# Fitting a nanobody to 6-carboxy-5,6,7,8-tetrahydropterin synthase

A tyrosine, its aromatic ring next to an aspartate, marks one part of a largely helical site on 6-carboxy-5,6,7,8-tetrahydropterin synthase. The rest of the site mixes aliphatic side chains with polar and charged ones.

Target sequence: MAEVIIKRKLSFSASHRLHSKHLSDAENLNIYGKCNNFHGHGHNYYATIALKGGVDQKTGMVYNLSDVKKVMEEVITGQLDHKNLDLDVDYFKDNPSTAENIAIVIWDLIKETPIGKYLYSVELIETDNNSVVYMGE

Starting nanobody: QLQLVESGGGLVQAGGSMRLSCAASGSSSSFLWGWHRQAPGKQRELVAAISNSVPLYDDSVKGRFTISRDNTKNTVYLQMNSLKVEDTAVYYCARKELSEPGHVYWGQGTQVTVSS

In silico complex, binder last:
Amino acid sequence: MAEVIIKRKLSFSASHRLHSKHLSDAENLNIYGKCNNFHGHGHNYYATIALKGGVDQKTGMVYNLSDVKKVMEEVITGQLDHKNLDLDVDYFKDNPSTAENIAIVIWDLIKETPIGKYLYSVELIETDNNSVVYMGE
Amino acid sequence: QLQLVESGGGLVQAGGSMRLSCAASGSSSSFLWGWHRQAPGKQRELVAAISNSVPLYDDSVKGRFTISRDNTKNTVYLQMNSLKVEDTAVYYCARKELSEPGHVYWGQGTQVTVSS
Repeated sequence: MAEVIIKRKLSFSASHRLHSKHLSDAENLNIYGKCNNFHGHGHNYYATIALKGGVDQKTGMVYNLSDVKKVMEEVITGQLDHKNLDLDVDYFKDNPSTAENIAIVIWDLIKETPIGKYLYSVELIETDNNSVVYMGE
Repeated sequence: QLQLVESGGGLVQAGGSMRLSCAASGSSSSFLWGWHRQAPGKQRELVAAISNSVPLYDDSVKGRFTISRDNTKNTVYLQMNSLKVEDTAVYYCARKELSEPGHVYWGQGTQVTVSS
């Protein structure tokens, strides 16, 4: 049976401040620079979910992409879109809202949905030049 | 510490219906409810999940099972209709707390047996 990786991408916008409770104010400013501004800033994020699985002989699909869309909209958009990540998302109250940690949160949410058993990777694009990939390790 | 208590399992004939309930003791603001099942000799599998208002289902139960929540009672439900013998399993309530990545709270499980 052929195994195939399918992908679906969505966008969301969120605001945040890069700040660690485990660092001094001077350390935060040095490490995060402009991203440490007290009033925060925002990004248009693009999240890509990759699913790996066998191609079903009757349907020709790994998984129905319309259903993948529904899952992503419910748990990614529903939890992150138009939010301040640090104030509105419980994980980020104690953890910096870095692109890496956002990708981990997205993985964690998707893992607990019907498509979670196929989840291969989460890619998060934060800016045109900056992206991260998390593969559950 | 969050605790989950399931109820509603038992014996039912094929084609019948059954409703499972799961109540949480304790609260948090960011979470995902789920129902899982484990048939004899099989791995535990997710059956349904609900975060805000839109329910999500595994293909094996679409059109037959309905997940719903009652926020005032901190309770999630699984309405199971048109039951089949292959639905026989221990059903587990699950709750994923966003504040605790990688951790899922589980109920004790409730047996559902579908006889032919």

All structures here are computed, and each outcome reflects a predicted interface score rather than a measured affinity. Numbering is sequential along each chain and follows no antibody scheme. Each step mutates the current lead, and its mutations carry forward only if the variant ranks higher. Mutated residues belong to the binder, and the partners they touch belong to the target.

## Across the three binding loops

Step 1 makes H103K in CDR3, where the histidine has no stable target contact. The predicted effect is positive, and the variant becomes the current lead. The lysine finds no partner either, so its contacts do not explain the gain. Elsewhere, binder L98 gains a backbone hydrogen bond with target Y91, and CDR1 contacts with target D90 rearrange.

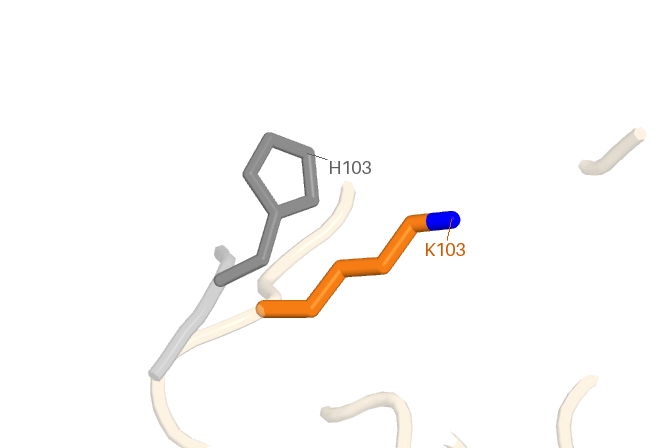
H103K, with no target residue near enough to draw; close-ups show old side chains in gray, new ones in orange and target residues in blue. These views use one predicted model apiece and draw its polar contacts as dashes; the text goes by what most predictions agree on, which may be fewer bonds.

Step 2 combines F31V, L56F and P101V. In CDR1, F31 grazes target Q79; in CDR2, L56 rests on K70, V71, T113 and P114; in CDR3, P101 meets Y91 and I104. The variant ranks higher and takes over as the current lead. V31 now sits against Q79 and L109, F56 exchanges T113 for E74, and V101 adds D108. Closer packing probably helps, although no single mutation can take the credit.

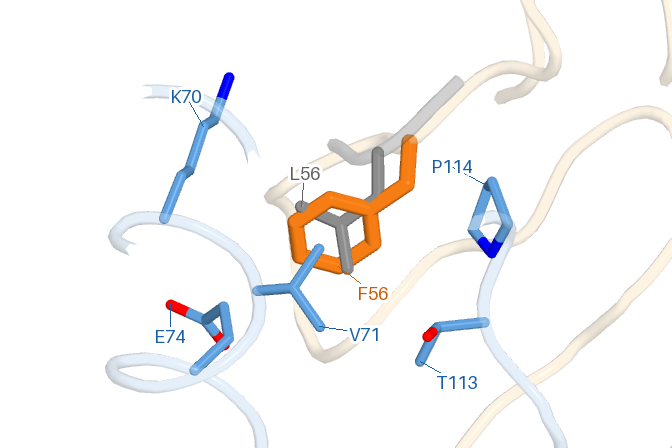
L56F among target K70, V71, E74, T113 and P114.

Step 3 tries S53G at a CDR2 serine with no lasting target contact. The ranking is essentially unchanged, so serine stays. Glycine also touches nothing steadily, and binder S51 loses its hydrogen bond to target E74 at little apparent cost.

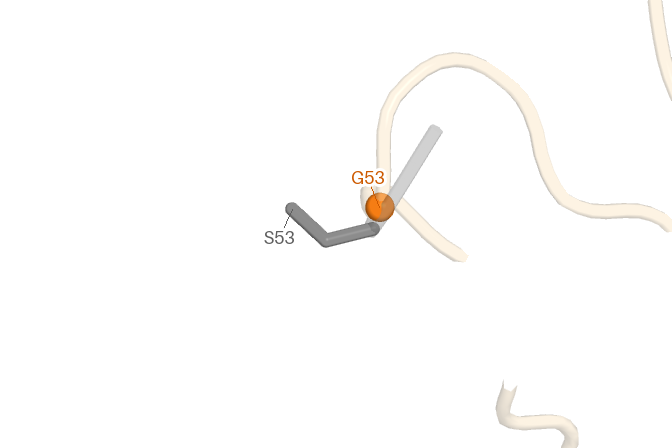
S53G, with no target residue close enough to show.

Step 4 introduces L32I, V54D and V101W. L32 contacts target E112, V54 contacts E74, and V101 lies against Y91, I104 and D108. Predicted binding is far weaker. The binder cannot be placed reliably, leaving no new contacts to read. Aspartate may repel E74, or tryptophan may crowd its neighbors.

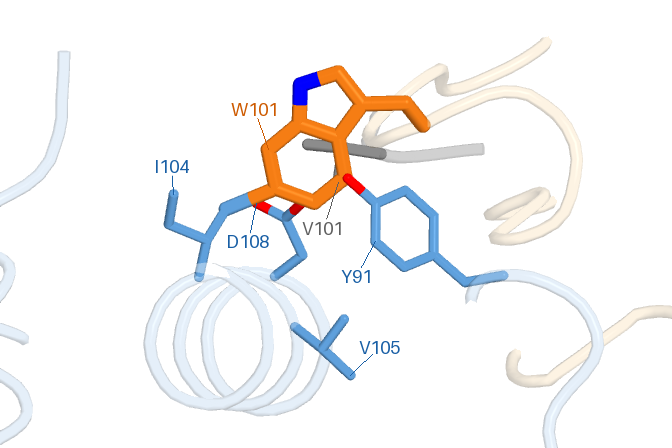
V101W with target Y91, I104, V105 and D108.

Step 5, F56E, replaces the ring that covers target K70, V71, E74 and P114. This is predicted to be very harmful. Glutamate keeps V71 and P114 but loses K70 and E74, and it approaches the like-charged D67. Lost hydrophobic packing and repulsion are both plausible causes.

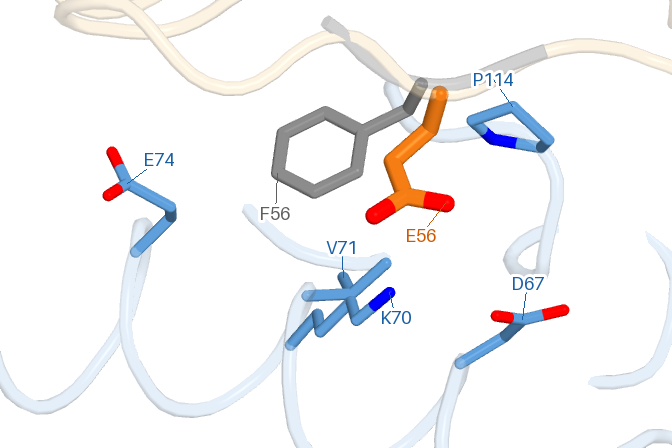
F56E near target D67, K70, V71, E74 and P114.

Step 6 pairs S28N with W33M, at CDR1 positions that have no steady partner on the target. The pair is predicted to be helpful and enters the current lead. Neither new residue engages the target, so the contacts leave the benefit unexplained.

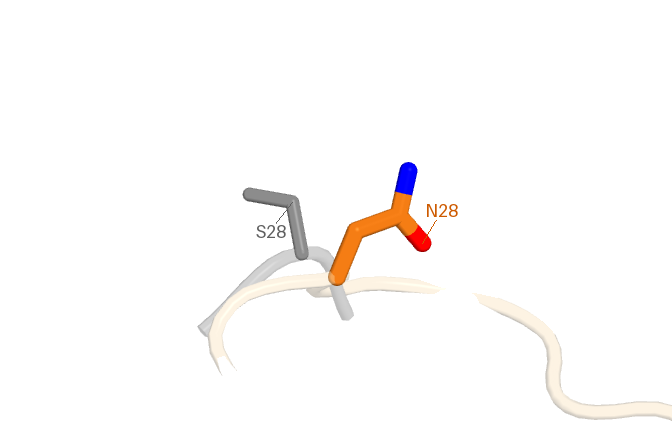
S28N, with no target residue within drawing range.

## Around target Q79 and L109

Step 7 makes D58T and L98F. In CDR2, D58 forms a salt bridge with target K117. In CDR3, L98 nestles against Q79 and L109 while its backbone bonds to that of Y91. The result is inferior by the score. T58 only brushes P114, and F98 meets V89, V105 and L109 without the backbone bond. Losing either polar link could account for the decline.

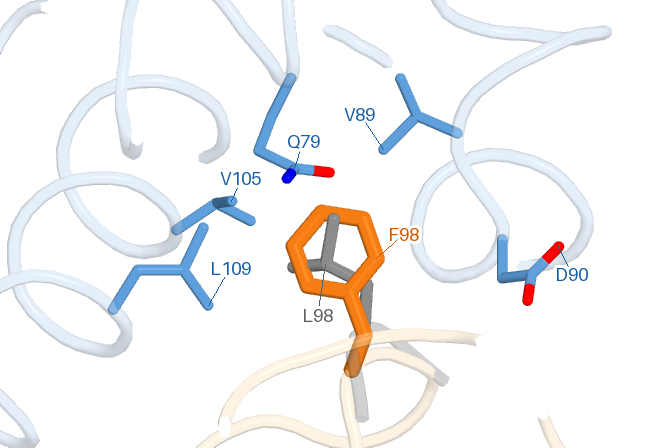
L98F amid target Q79, V89, D90, V105 and L109.

Step 8 brings together S51D, K96H and L98I. S51 hydrogen-bonds to target E74, K96 forms a salt bridge with D108 and leans on E112, and L98 engages Q79, L109 and Y91. The variant ranks far lower, and its position on the target is uncertain. Possible causes include an acid facing E74, a mostly neutral histidine that cannot sustain the salt bridge, and the different branching of isoleucine.

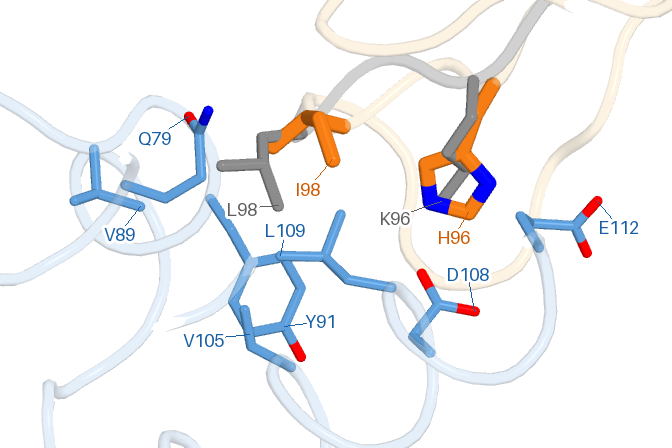
L98I and K96H, laid onto the earlier design's pose, with target Q79, V89, Y91, V105, D108, L109 and E112.

Step 9, V31F, restores the starting residue where valine touches target Q79 and L109. The mutation is predicted to be harmless but no improvement, so valine remains. The ring keeps those partners and adds V75. Either hydrophobic residue seems to serve, which suggests that the gain in step 2 owes more to L56F, P101V or both.

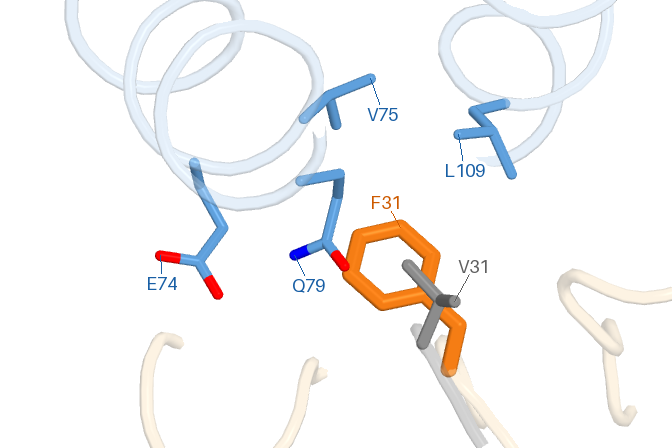
V31F beside target E74, V75, Q79 and L109.

Step 10 tests L98R alone, changing the leucine that contacts target Q79 and L109 and bonds to the Y91 backbone. The predicted effect is negative. Arginine merely skims D90 and Y91. A long, charged side chain probably suits this partly hydrophobic spot poorly, and the backbone bond may depend on how the side chain is seated.

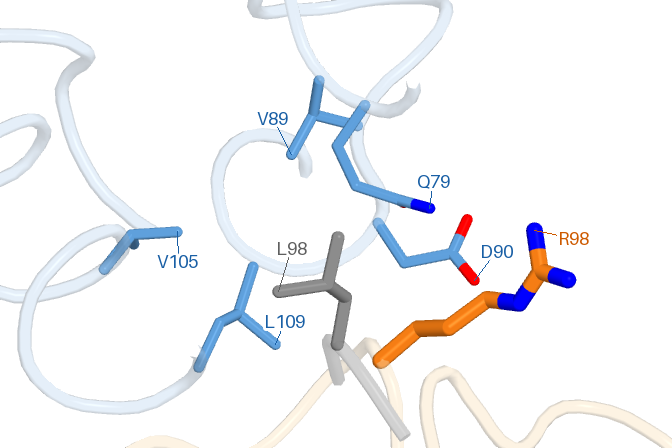
L98R with target Q79, V89, D90, V105 and L109.

## Along the helix bearing target D108 and E112

Step 11 combines L32Y and Y57H. L32 lies against target V75 and E112, while Y57 lightly touches Y63 and P114. Predicted binding is much weaker. Yet Y32 keeps its partners and adds packing and a hydrogen bond at L109, while H57 stays marginal. The contacts do not explain the loss, a reminder that extra contacts need not mean a better fit.

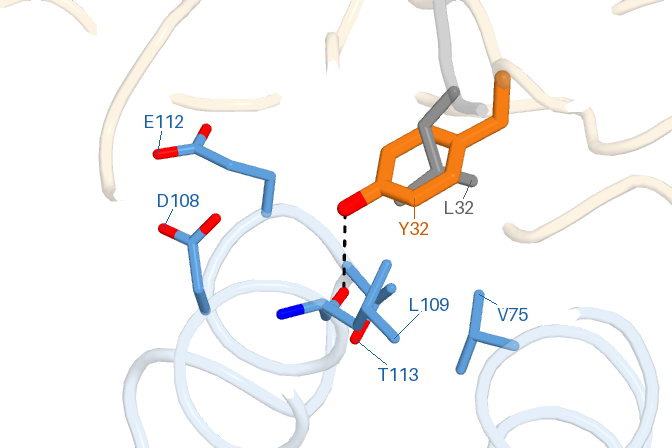
L32Y among target V75, D108, L109, E112 and T113.

Step 12 joins the reversions M33W and F56L to G102D. M33 has no stable partner, F56 covers target K70, V71, E74 and P114, and the G102 backbone hydrogen-bonds to D108. This combination ranks lower. W33 remains out of contact, L56 trades E74 for T113, and D102 keeps the bond but brings its negative charge near D108. Repulsion may contribute, as may the reversions.

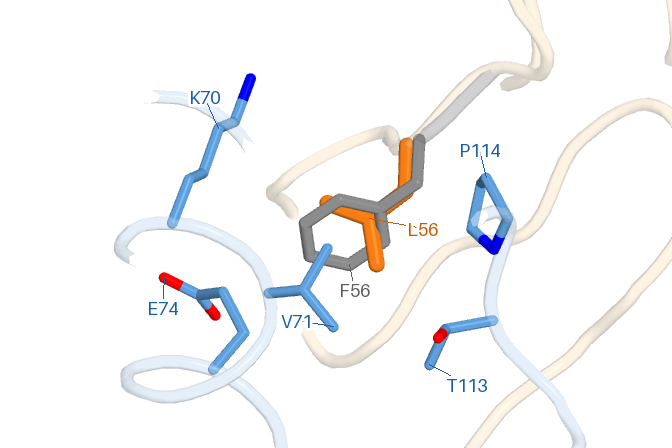
F56L against target K70, V71, E74, T113 and P114.

Step 13 makes K96T and V101I in CDR3. K96 pairs with target D108 and touches E112, while V101 meets Y91, I104 and D108. The predicted effect is strongly negative. Both new residues lose D108 while retaining their other partners. The missing salt bridge is the likeliest cause, though it is not tested alone, and a new hydrogen bond from binder H36 to target E112 does not compensate.

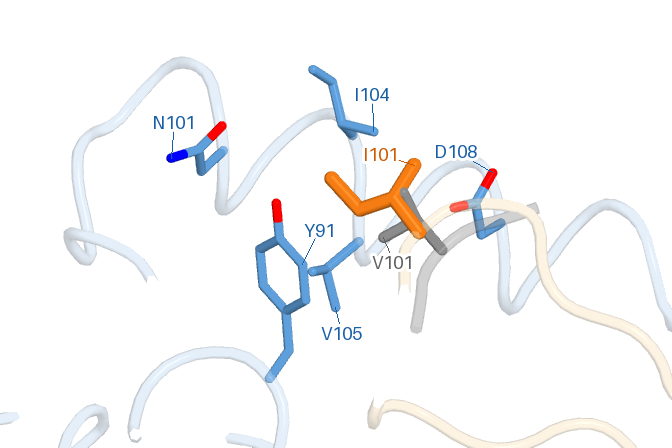
V101I near target Y91, N101, I104, V105 and D108.

## The patches at target V71 and Y91

Step 14 introduces V31Y, F56T and L98Y. V31 and L98 share target Q79 and L109, L98 also bonds to Y91, and F56 spans K70, V71, E74 and P114. By the score, the variant is far inferior. Y31 loses steady contact, T56 retains only V71 and P114, and Y98 keeps its packing but not the backbone bond. The damage may be spread across the loops.

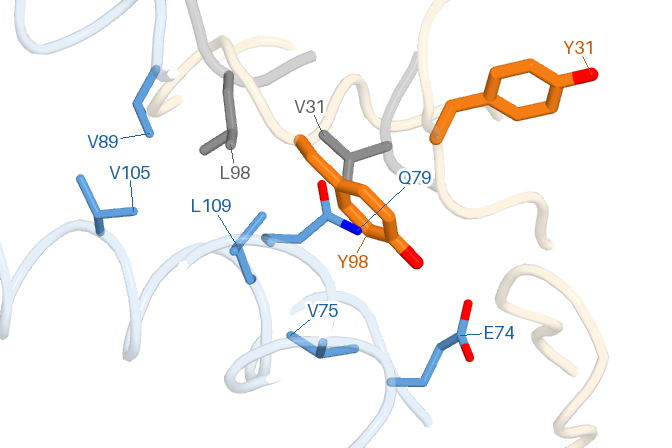
L98Y and V31Y with target E74, V75, Q79, V89, V105 and L109.

Step 15 tries V54Y, E100W and G102K. V54 rests on target E74, E100 grazes Y91 and D108, and G102 bonds to D108 through its backbone. Together they are predicted to be harmful. Y54 adds K70, W100 remains peripheral, and K102 adds a salt bridge with E137. Binder V101 slips off target D108, which may matter, but the contacts give no clear cause.

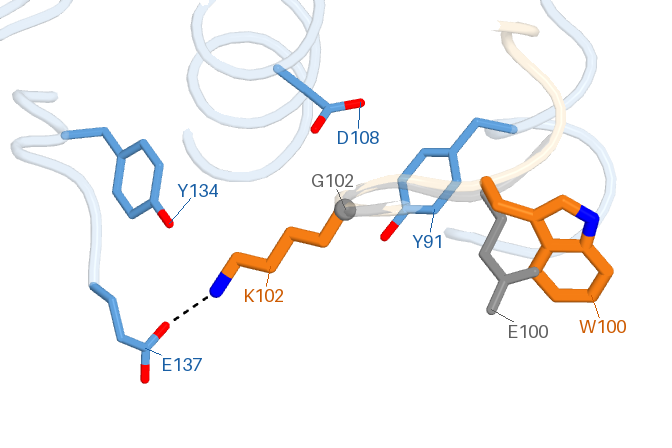
G102K and E100W beside target Y91, D108, Y134 and E137.

Step 16 changes neighbors in CDR2 with F56Q and Y57W. F56 lies across target K70, V71, E74 and P114, whereas Y57 only brushes Y63 and P114. The variant ranks much lower. W57 is just as marginal, and Q56 gives up K70 and E74. Since glutamine is neutral, losing the hydrophobic ring may be costly even without repulsion, although W57 could share the blame.

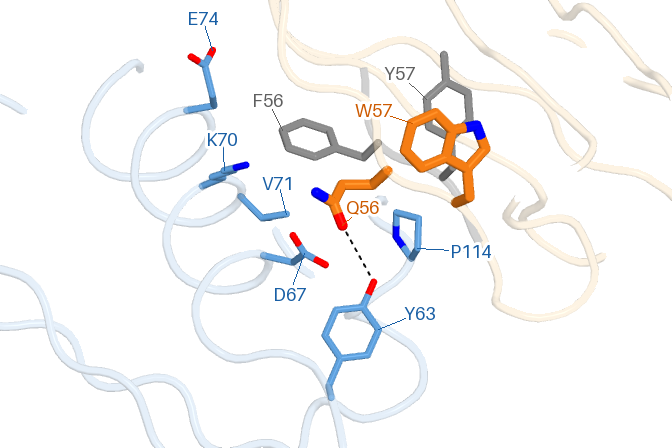
F56Q and Y57W with target Y63, D67, K70, V71, E74 and P114.

Step 17 combines A49L, F56E and G102F. A49 scarcely reaches target E112, F56 occupies the patch around V71, and the G102 backbone bonds to D108. Predicted binding is far weaker, and the binder shifts. L49 meets T113 and P114, F102 meets Y91 and D108, and E56 forms a hydrogen bond with Y63 and a salt bridge with K117. These links apparently cannot offset the missing ring and the departure of binder V31 from target Q79 and L109.

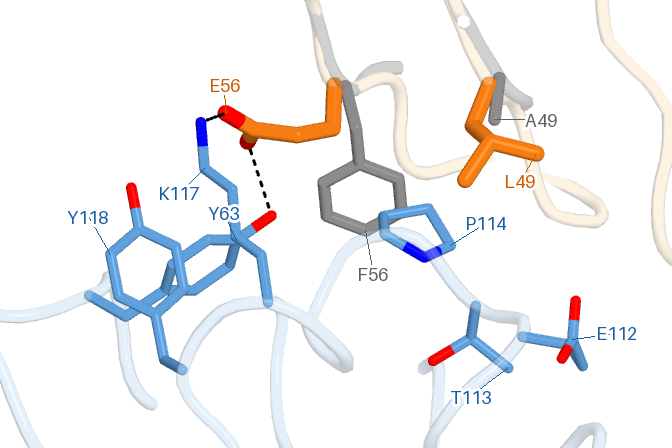
F56E and A49L, with the old binder laid onto the new pose, near target Y63, E112, T113, P114, K117 and Y118.

Step 18, V101K, alters the valine seated against target Y91, I104 and D108. The predicted effect is negative. Lysine keeps I104 and hydrogen-bonds to Y134, but leaves Y91 and D108. Despite the nearby acid, this position seems to prefer a compact nonpolar side chain.

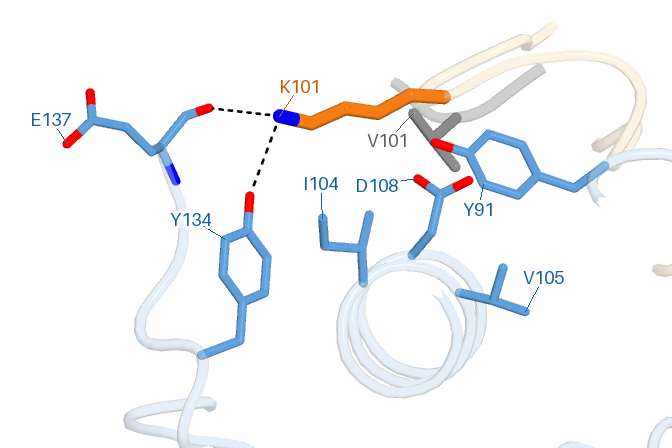
V101K among target Y91, I104, V105, D108, Y134 and E137.

## The interface as a whole

The best design is the lead from step 6, carrying S28N, F31V, W33M, L56F, P101V and H103K. It ranks far higher than the start, and its interface is predicted with confidence.

Final nanobody: QLQLVESGGGLVQAGGSMRLSCAASGSNSSVLMGWHRQAPGKQRELVAAISNSVPFYDDSVKGRFTISRDNTKNTVYLQMNSLKVEDTAVYYCARKELSEVGKVYWGQGTQVTVSS

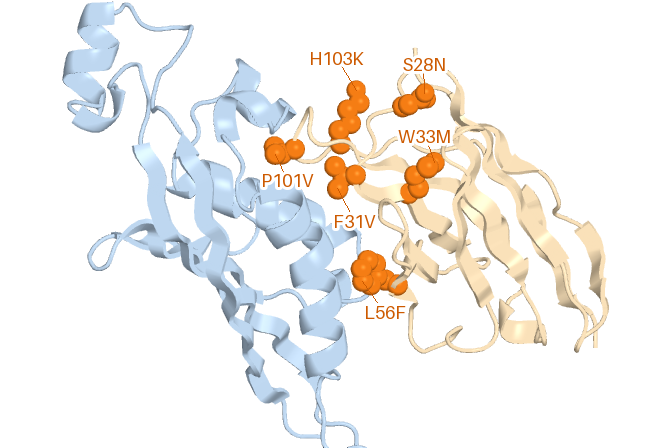
The final complex, with the target in pale blue, the binder in pale orange and side chains that differ from the start as orange spheres.

The predictions favor well-fitted hydrophobic side chains on the binder: phenylalanine at 56 over target K70, V71, E74 and P114, leucine at 98 against Q79 and L109, and valine at 101 against Y91 and I104. Position 31 accepts valine or phenylalanine. Leucine is the safest choice at 32, though its alternatives appear only in combinations.

The favored design also keeps salt bridges from binder K96, D58 and K62 to target D108, K117 and D67, respectively, and backbone hydrogen bonds from binder L98 to target Y91 and from G102 to D108. The predictions argue against polar residues at 56 and positive charges at 98 or 101. More tentatively, they disfavor replacing K96 or placing acids beside target E74 and D108.